# Mutating a nanobody against a Natronolimnohabitans transcriptional regulator

The target is a transcriptional regulator from Natronolimnohabitans: MGQLRTELYDSLSNHHRRRLLLELLTESPRTASISRVDDETERLEFHHVHLPKLDDYGFIEWHRSLCCIERGPRFDDARPILEQVAADTDRFSTCN

The starting nanobody, numbered sequentially along its chain: QVQLQESGGGLVQAGGSLRLSCAASGRTFSIEAMGWFRQAPGKEREFVAAIDWDDGTTYDADSVKGRFAISRDNAKNTVYLQMNSLKPEDTAVYYCAARVAEYDDGEEIYYLYWGQGTQVTVSS

All structures and effects on binding described here are computed, not measured.

## 1. A33F, Y110Q and L112F

The mutant carrying A33F, Y110Q and L112F is far inferior by the score to the starting design, which remains the reference. In that design, A33 of CDR1 rests against target S65, L112 of CDR3 meets target C68, and Y110 has no stable partner. The mutant cannot be placed reliably on the target. The phenylalanines may crowd the interface, although no single mutation can be blamed.

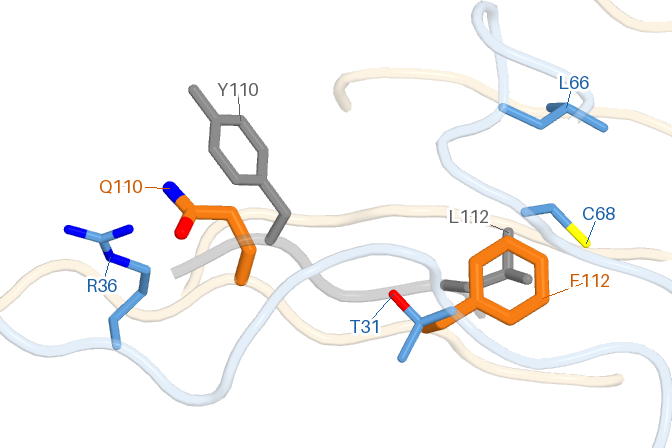
L112F and Y110Q near target T31, R36, L66 and C68, with old side chains in gray, new ones in orange and target residues in blue. Dashes in these pictures mark polar contacts in a single prediction; only those that persist from model to model count as bonds in the text.

## 2. A33G and Y111R

Pairing A33G with Y111R is computed to be favorable, and this mutant becomes the reference. Without its methyl group, binder residue 33 only grazes target S65 and L66. Binder A97 gains contact with L66, and L112 shifts from target C68 to L66. Neither tyrosine nor arginine at CDR3 position 111 engages the target steadily. Glycine may let L66 settle closer, but its effect is not isolated.

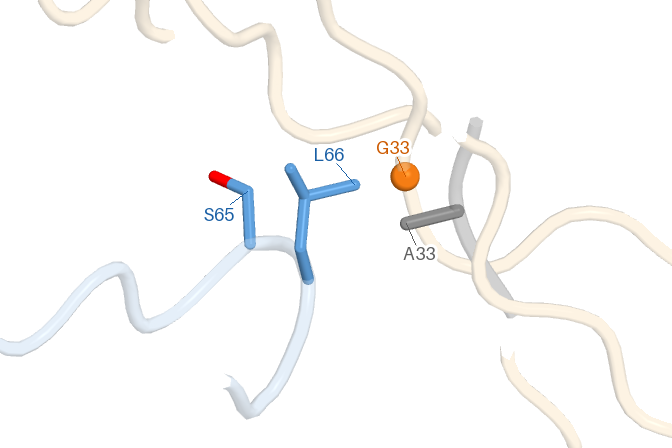
A33G beside target S65 and L66.

## 3. E107D and Y110R

E107D and Y110R leave the score essentially unchanged, so the reference is kept. One shortens an acidic side chain, and the other replaces an aromatic ring with a positive charge. Neither CDR3 position holds a steady contact before or after, which probably explains the tolerance.

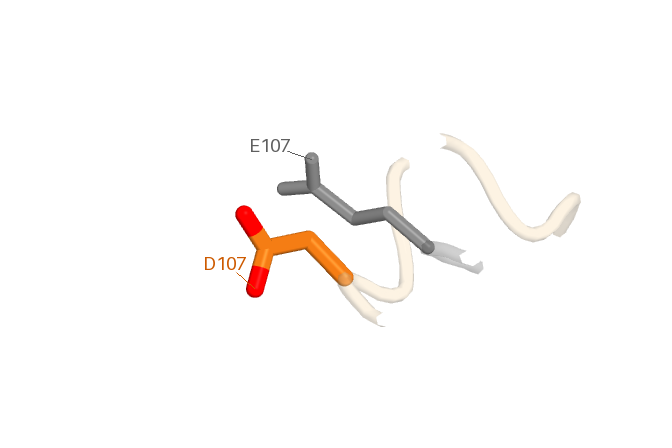
E107D, with no target residue near enough to be drawn.

## 4. A50V, I51L and A98G

Together, A50V, I51L and A98G are computed to be strongly unfavorable and are discarded. In CDR2, residue 50 still lies against target L66 and residue 51 still brushes target S65, while CDR3 residue 98 stays at the edge of L66. These unchanged contacts do not explain the loss. Branched valine could fit poorly beside L66, or glycine could loosen the base of CDR3.

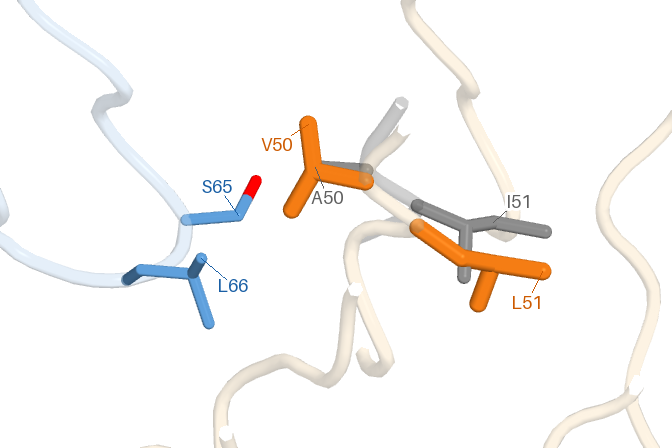
A50V and I51L with target S65 and L66.

## 5. Y59R, R99K and L112I

With Y59R, R99K and L112I, the mutant is inferior by the score, and the reference stands. In CDR2, Y59 only skims target S65, whereas R59 forms a salt bridge with target E61 and hydrogen bonds to target H63 and the W62 backbone. In CDR3, K99 keeps arginine's contacts with target L66 and C67, adding S65 and a hydrogen bond to the R64 backbone. Binder I112 reaches target C68 as well as L66.

The hydrogen bond from binder D52 to target S65 is lost, but the contacts give no clear cause for the decline. New polar bonds may simply fail to repay the cost of shedding water.

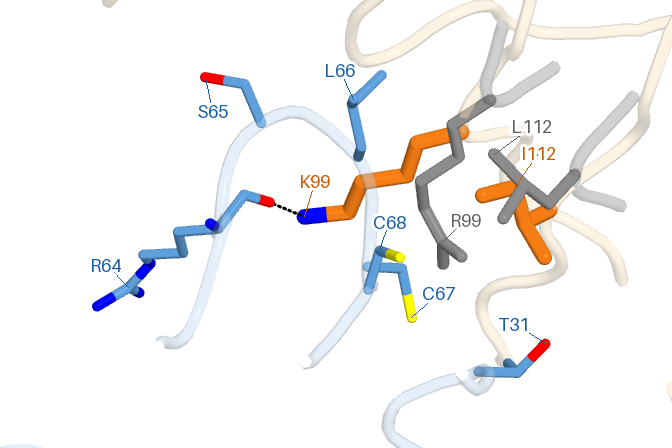
R99K and L112I among target T31 and R64 through C68.

## 6. R99D and E108P

The CDR3 mutations R99D and E108P are computed to be highly unfavorable and are not kept. In the reference, R99 lies along target L66 and C67, and E108 has no lasting contact. No dependable binding geometry emerges for the mutant. Aspartate would put a charge where arginine offers a hydrocarbon stem, and proline may separately distort the loop.

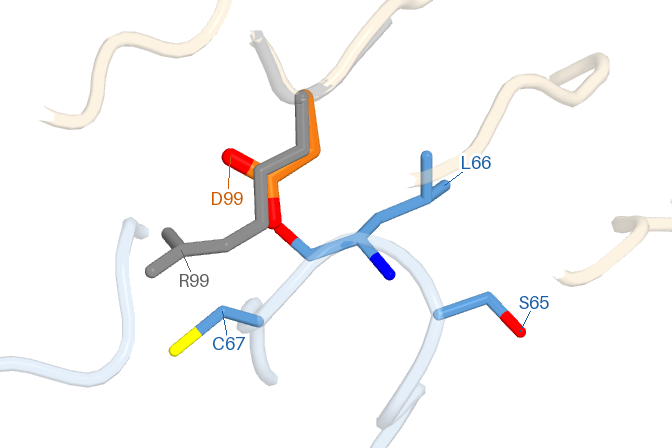
R99D near target S65, L66 and C67, with the mutant overlaid on the reference pose.

## 7. D54K, R99K and D104Y

Combining D54K, R99K and D104Y gives a mutant that is superior by the score and replaces the reference. K99 again adds contact with target S65 and a hydrogen bond to the R64 backbone. In CDR3, Y104 leans on target R36, where aspartate had no steady partner, while CDR2 position 54 remains unengaged. Binder F47 gains target L66, and L112 moves from L66 back to C68.

Mutant 5 shares both R99K and the loss of binder D52's bond to S65, so neither alone decides the outcome. Tyrosine against arginine is a plausible contributor, since aromatic rings pair well with that side chain.

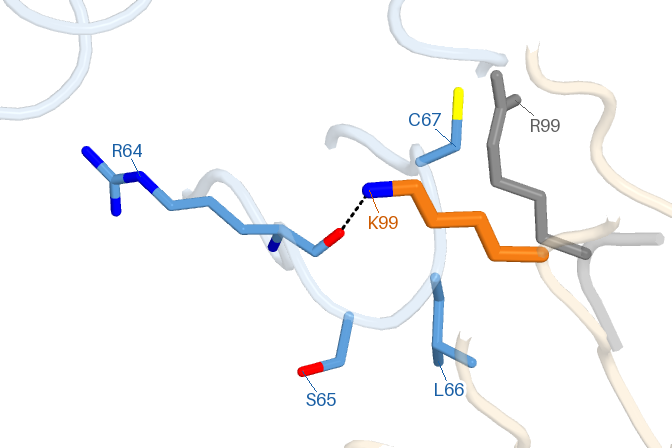
R99K alongside target R64, S65, L66 and C67.

## 8. D52N, I109T and L112F

By the score, the D52N, I109T and L112F mutant is far inferior, leaving mutant 7 as the reference. There, CDR2 residue D52 lightly touches target S65, CDR3 residue I109 contacts target R36, and L112 fits against target T31 and C68. The mutant's placement is uncertain. As in mutant 1, a ring at 112 may be too large, though threonine also removes nonpolar surface at 109.

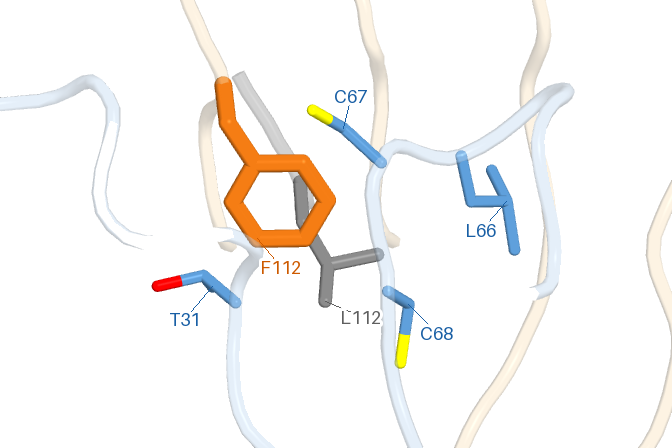
L112F with target T31, L66, C67 and C68.

## 9. K99G, E107D and Y110R

The set K99G, E107D and Y110R is computed to be favorable and is carried forward as the reference. G99 gives up lysine's hydrogen bond and most of its packing, and D107 loses the salt bridge that E107 had acquired with target R36. Binder F47 and A97 also release target L66.

In exchange, binder G33 forms a backbone-to-backbone hydrogen bond with target S65, binder E32 settles against S65, and R110 and L112 both press on target C67. Removing lysine may let the backbones approach. The other two mutations were neutral in mutant 3, which points toward K99G, but the background differs and R110 now makes a contact.

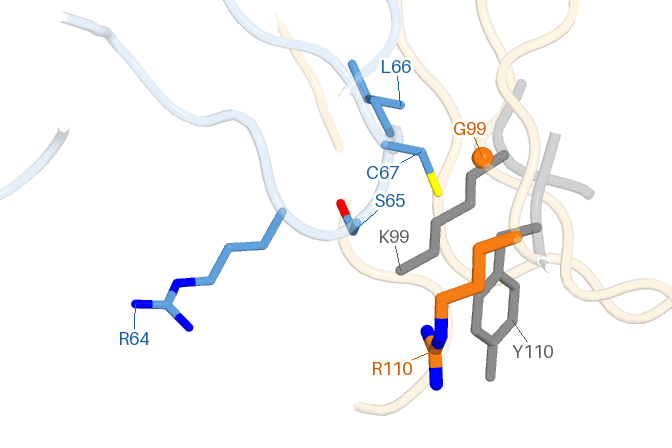
K99G and Y110R beside target R64 through C67.

## 10. E32F, G35L and R111M

Introducing E32F, G35L and R111M is computed to be very unfavorable, so the reference holds. Before mutation, CDR1 residue E32 contacts target S65, while G35 and R111 just reach target L66 and C67, respectively. Afterward, no trustworthy complex is predicted. Added bulk at 32 or 35 could obstruct the close approach to S65 and L66.

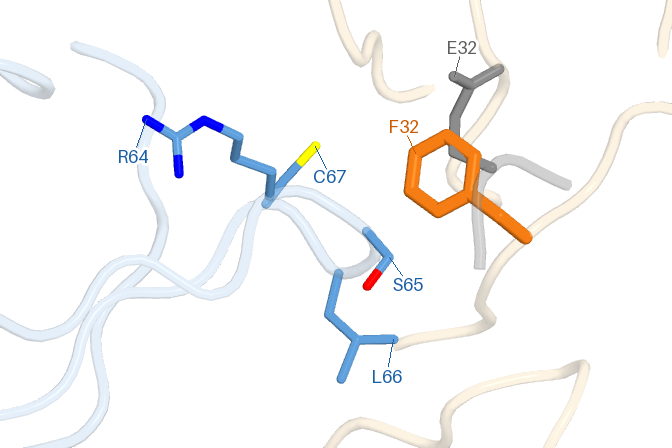
E32F near target R64 through C67.

## 11. A50W and L112T

A50W with L112T is far inferior by the score and is set aside. Both alter nonpolar contacts, those of A50 with target L66 and of L112 with target T31, C67 and C68. The mutant has no well-defined position on the target. Tryptophan may take the space L66 needs, while the smaller, polar threonine may cover less of leucine's patch.

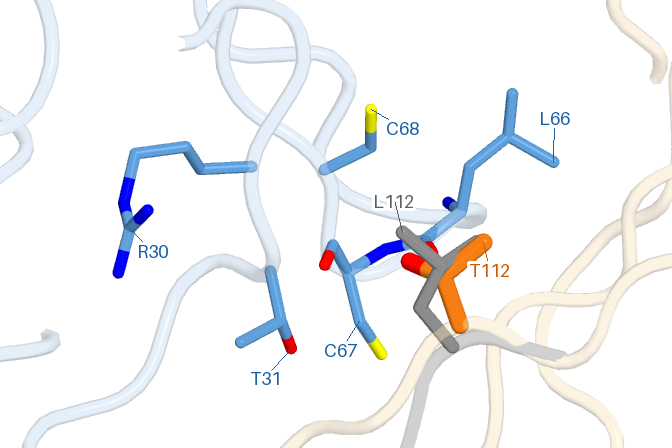
L112T near target R30, T31 and L66 through C68, superimposed on the reference pose.

## 12. G33I, D52W and G99Q

G33I, D52W and G99Q are jointly computed to be strongly unfavorable, and none is retained. All three enlarge binder residues around target S65, which bonds to the G33 backbone and lightly touches D52 and G99 in the reference. The mutant yields no reliable arrangement, so crowding of that bond is only an inference.

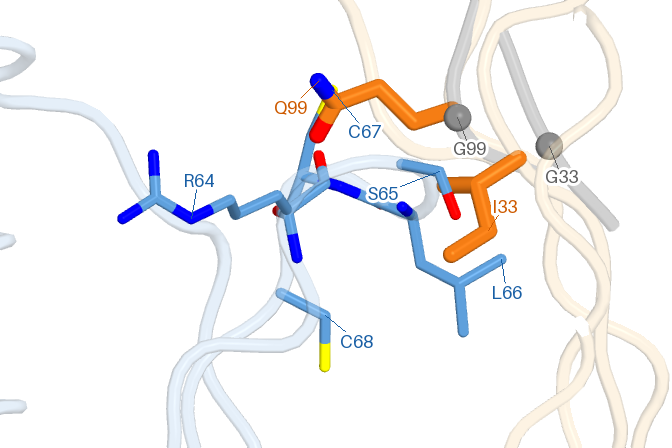
G99Q and G33I with target R64 through C68, laid over the reference pose.

## 13. M34S, G99Y and L112V

The mutant bearing M34S, G99Y and L112V is far inferior by the score, and the reference is unchanged. Y99 lies against target S65, L66 and C67, yet binder G33 loses its hydrogen bond to S65 and E32 loses its contact there. V112 keeps only C67, and binder F37 parts from target C68. Tyrosine may wedge CDR1 away. Residue 34 remains marginal to the interface, but serine at this normally buried position could weaken the nanobody's core.

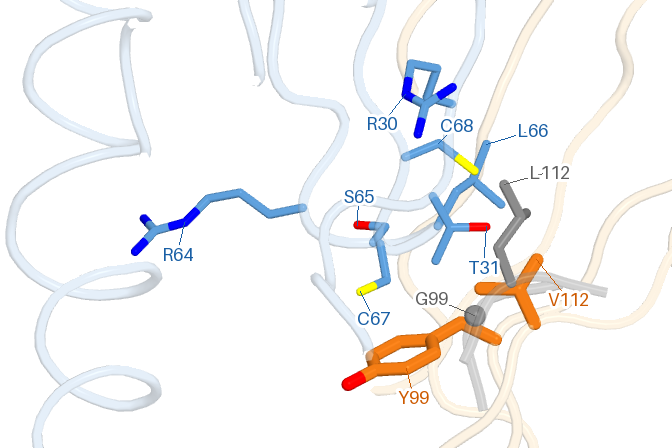
L112V and G99Y among target R30, T31 and R64 through C68.

## 14. A50W and V100M

A50W, now with V100M, is computed to be highly unfavorable and is again dropped. In the reference, A50 meets target L66 and CDR3 residue V100 only brushes target C67. The mutant's contacts cannot be assigned with confidence. Every mutant that enlarges residue 50 has fared badly, which suggests limited room, although each carries other mutations.

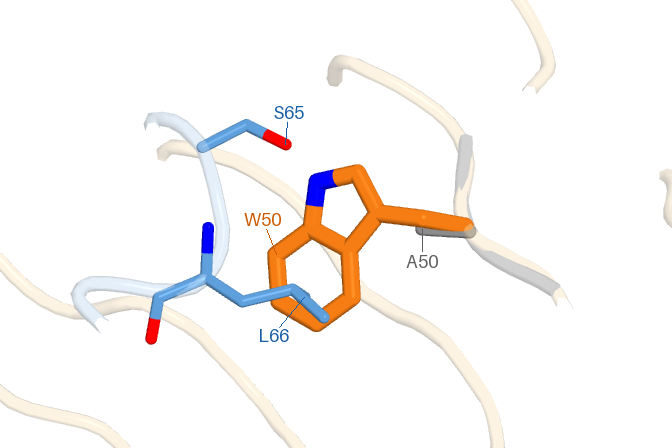
A50W beside target S65 and L66, with the mutant placed in the reference pose.

## 15. G33L, G99E and R110F

G33L, G99E and R110F make the design far inferior by the score and are not adopted. The mutant finds no convincing fit. Filling both glycine positions may disrupt the G33 backbone bond to target S65 and bring a charge near target L66. Phenylalanine also replaces the arginine that rests on target C67.

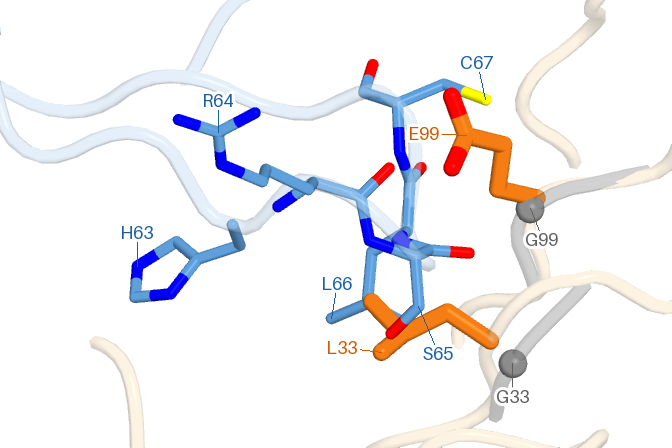
G33L and G99E near target H63 through C67, overlaid on the reference pose.

## 16. G99D, E108P and R111P

The combination of G99D, E108P and R111P is computed to be strongly unfavorable, and the reference stays. The original residues make only glancing contacts: G99 with target S65 through C67, E108 with target R43, and R111 with C67. The mutant's binding mode is unresolved. As in mutant 6, the cost of burying aspartate cannot be separated from proline's restriction of CDR3.

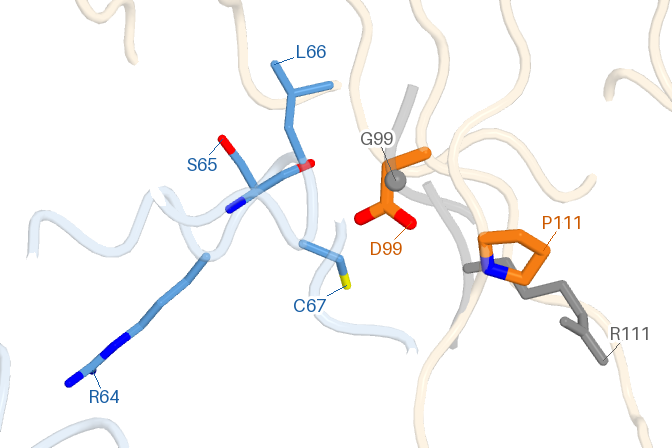
G99D and R111P with target R64 through C67.

## What the predictions favor

Mutant 9 is the best design overall and is far superior to the start by the score. It carries A33G, D54K, R99G, D104Y, E107D, Y110R and Y111R.

Its sequence is: QVQLQESGGGLVQAGGSLRLSCAASGRTFSIEGMGWFRQAPGKEREFVAAIDWKDGTTYDADSVKGRFAISRDNAKNTVYLQMNSLKPEDTAVYYCAAGVAEYYDGDEIRRLYWGQGTQVTVSS

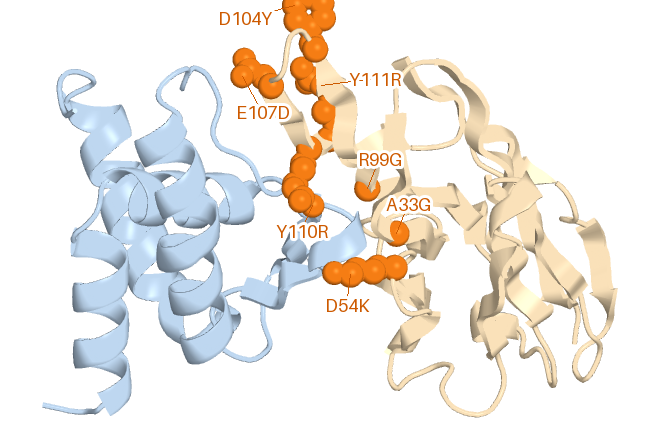
The final complex, with the target in pale blue, the binder in pale orange and side chains that differ from the start as orange spheres.

Much of the predicted interface rests on framework residues that were never mutated. Binder F37, R45 and W114 gather around target P29, and F37 also covers target L66, C68 and E70. Binder F47 contacts target H63 and bonds through its backbone to E70. Binder E44 forms a salt bridge with target R71 and a hydrogen bond to the target S28 backbone.

Around target S65 through C68, the predictions favor a close fit with small binder residues: glycine at 33, whose backbone bonds to S65, alanine at 50 against L66, and glycine at 99, although arginine and lysine serve there in earlier references. Longer side chains complete the fit, with binder E32 on S65, R110 on C67, and leucine at 112 spanning target T31, C67 and C68.

The predictions disfavor bulk at binder positions 33 and 50, acidic residues, glutamine or tyrosine at 99, the tested replacements of L112, and proline at 108 or 111. Because every mutant combines mutations, these are patterns rather than isolated effects. Together they suggest that leaving room for target S65 and L66 matters more to predicted binding than adding side-chain contacts.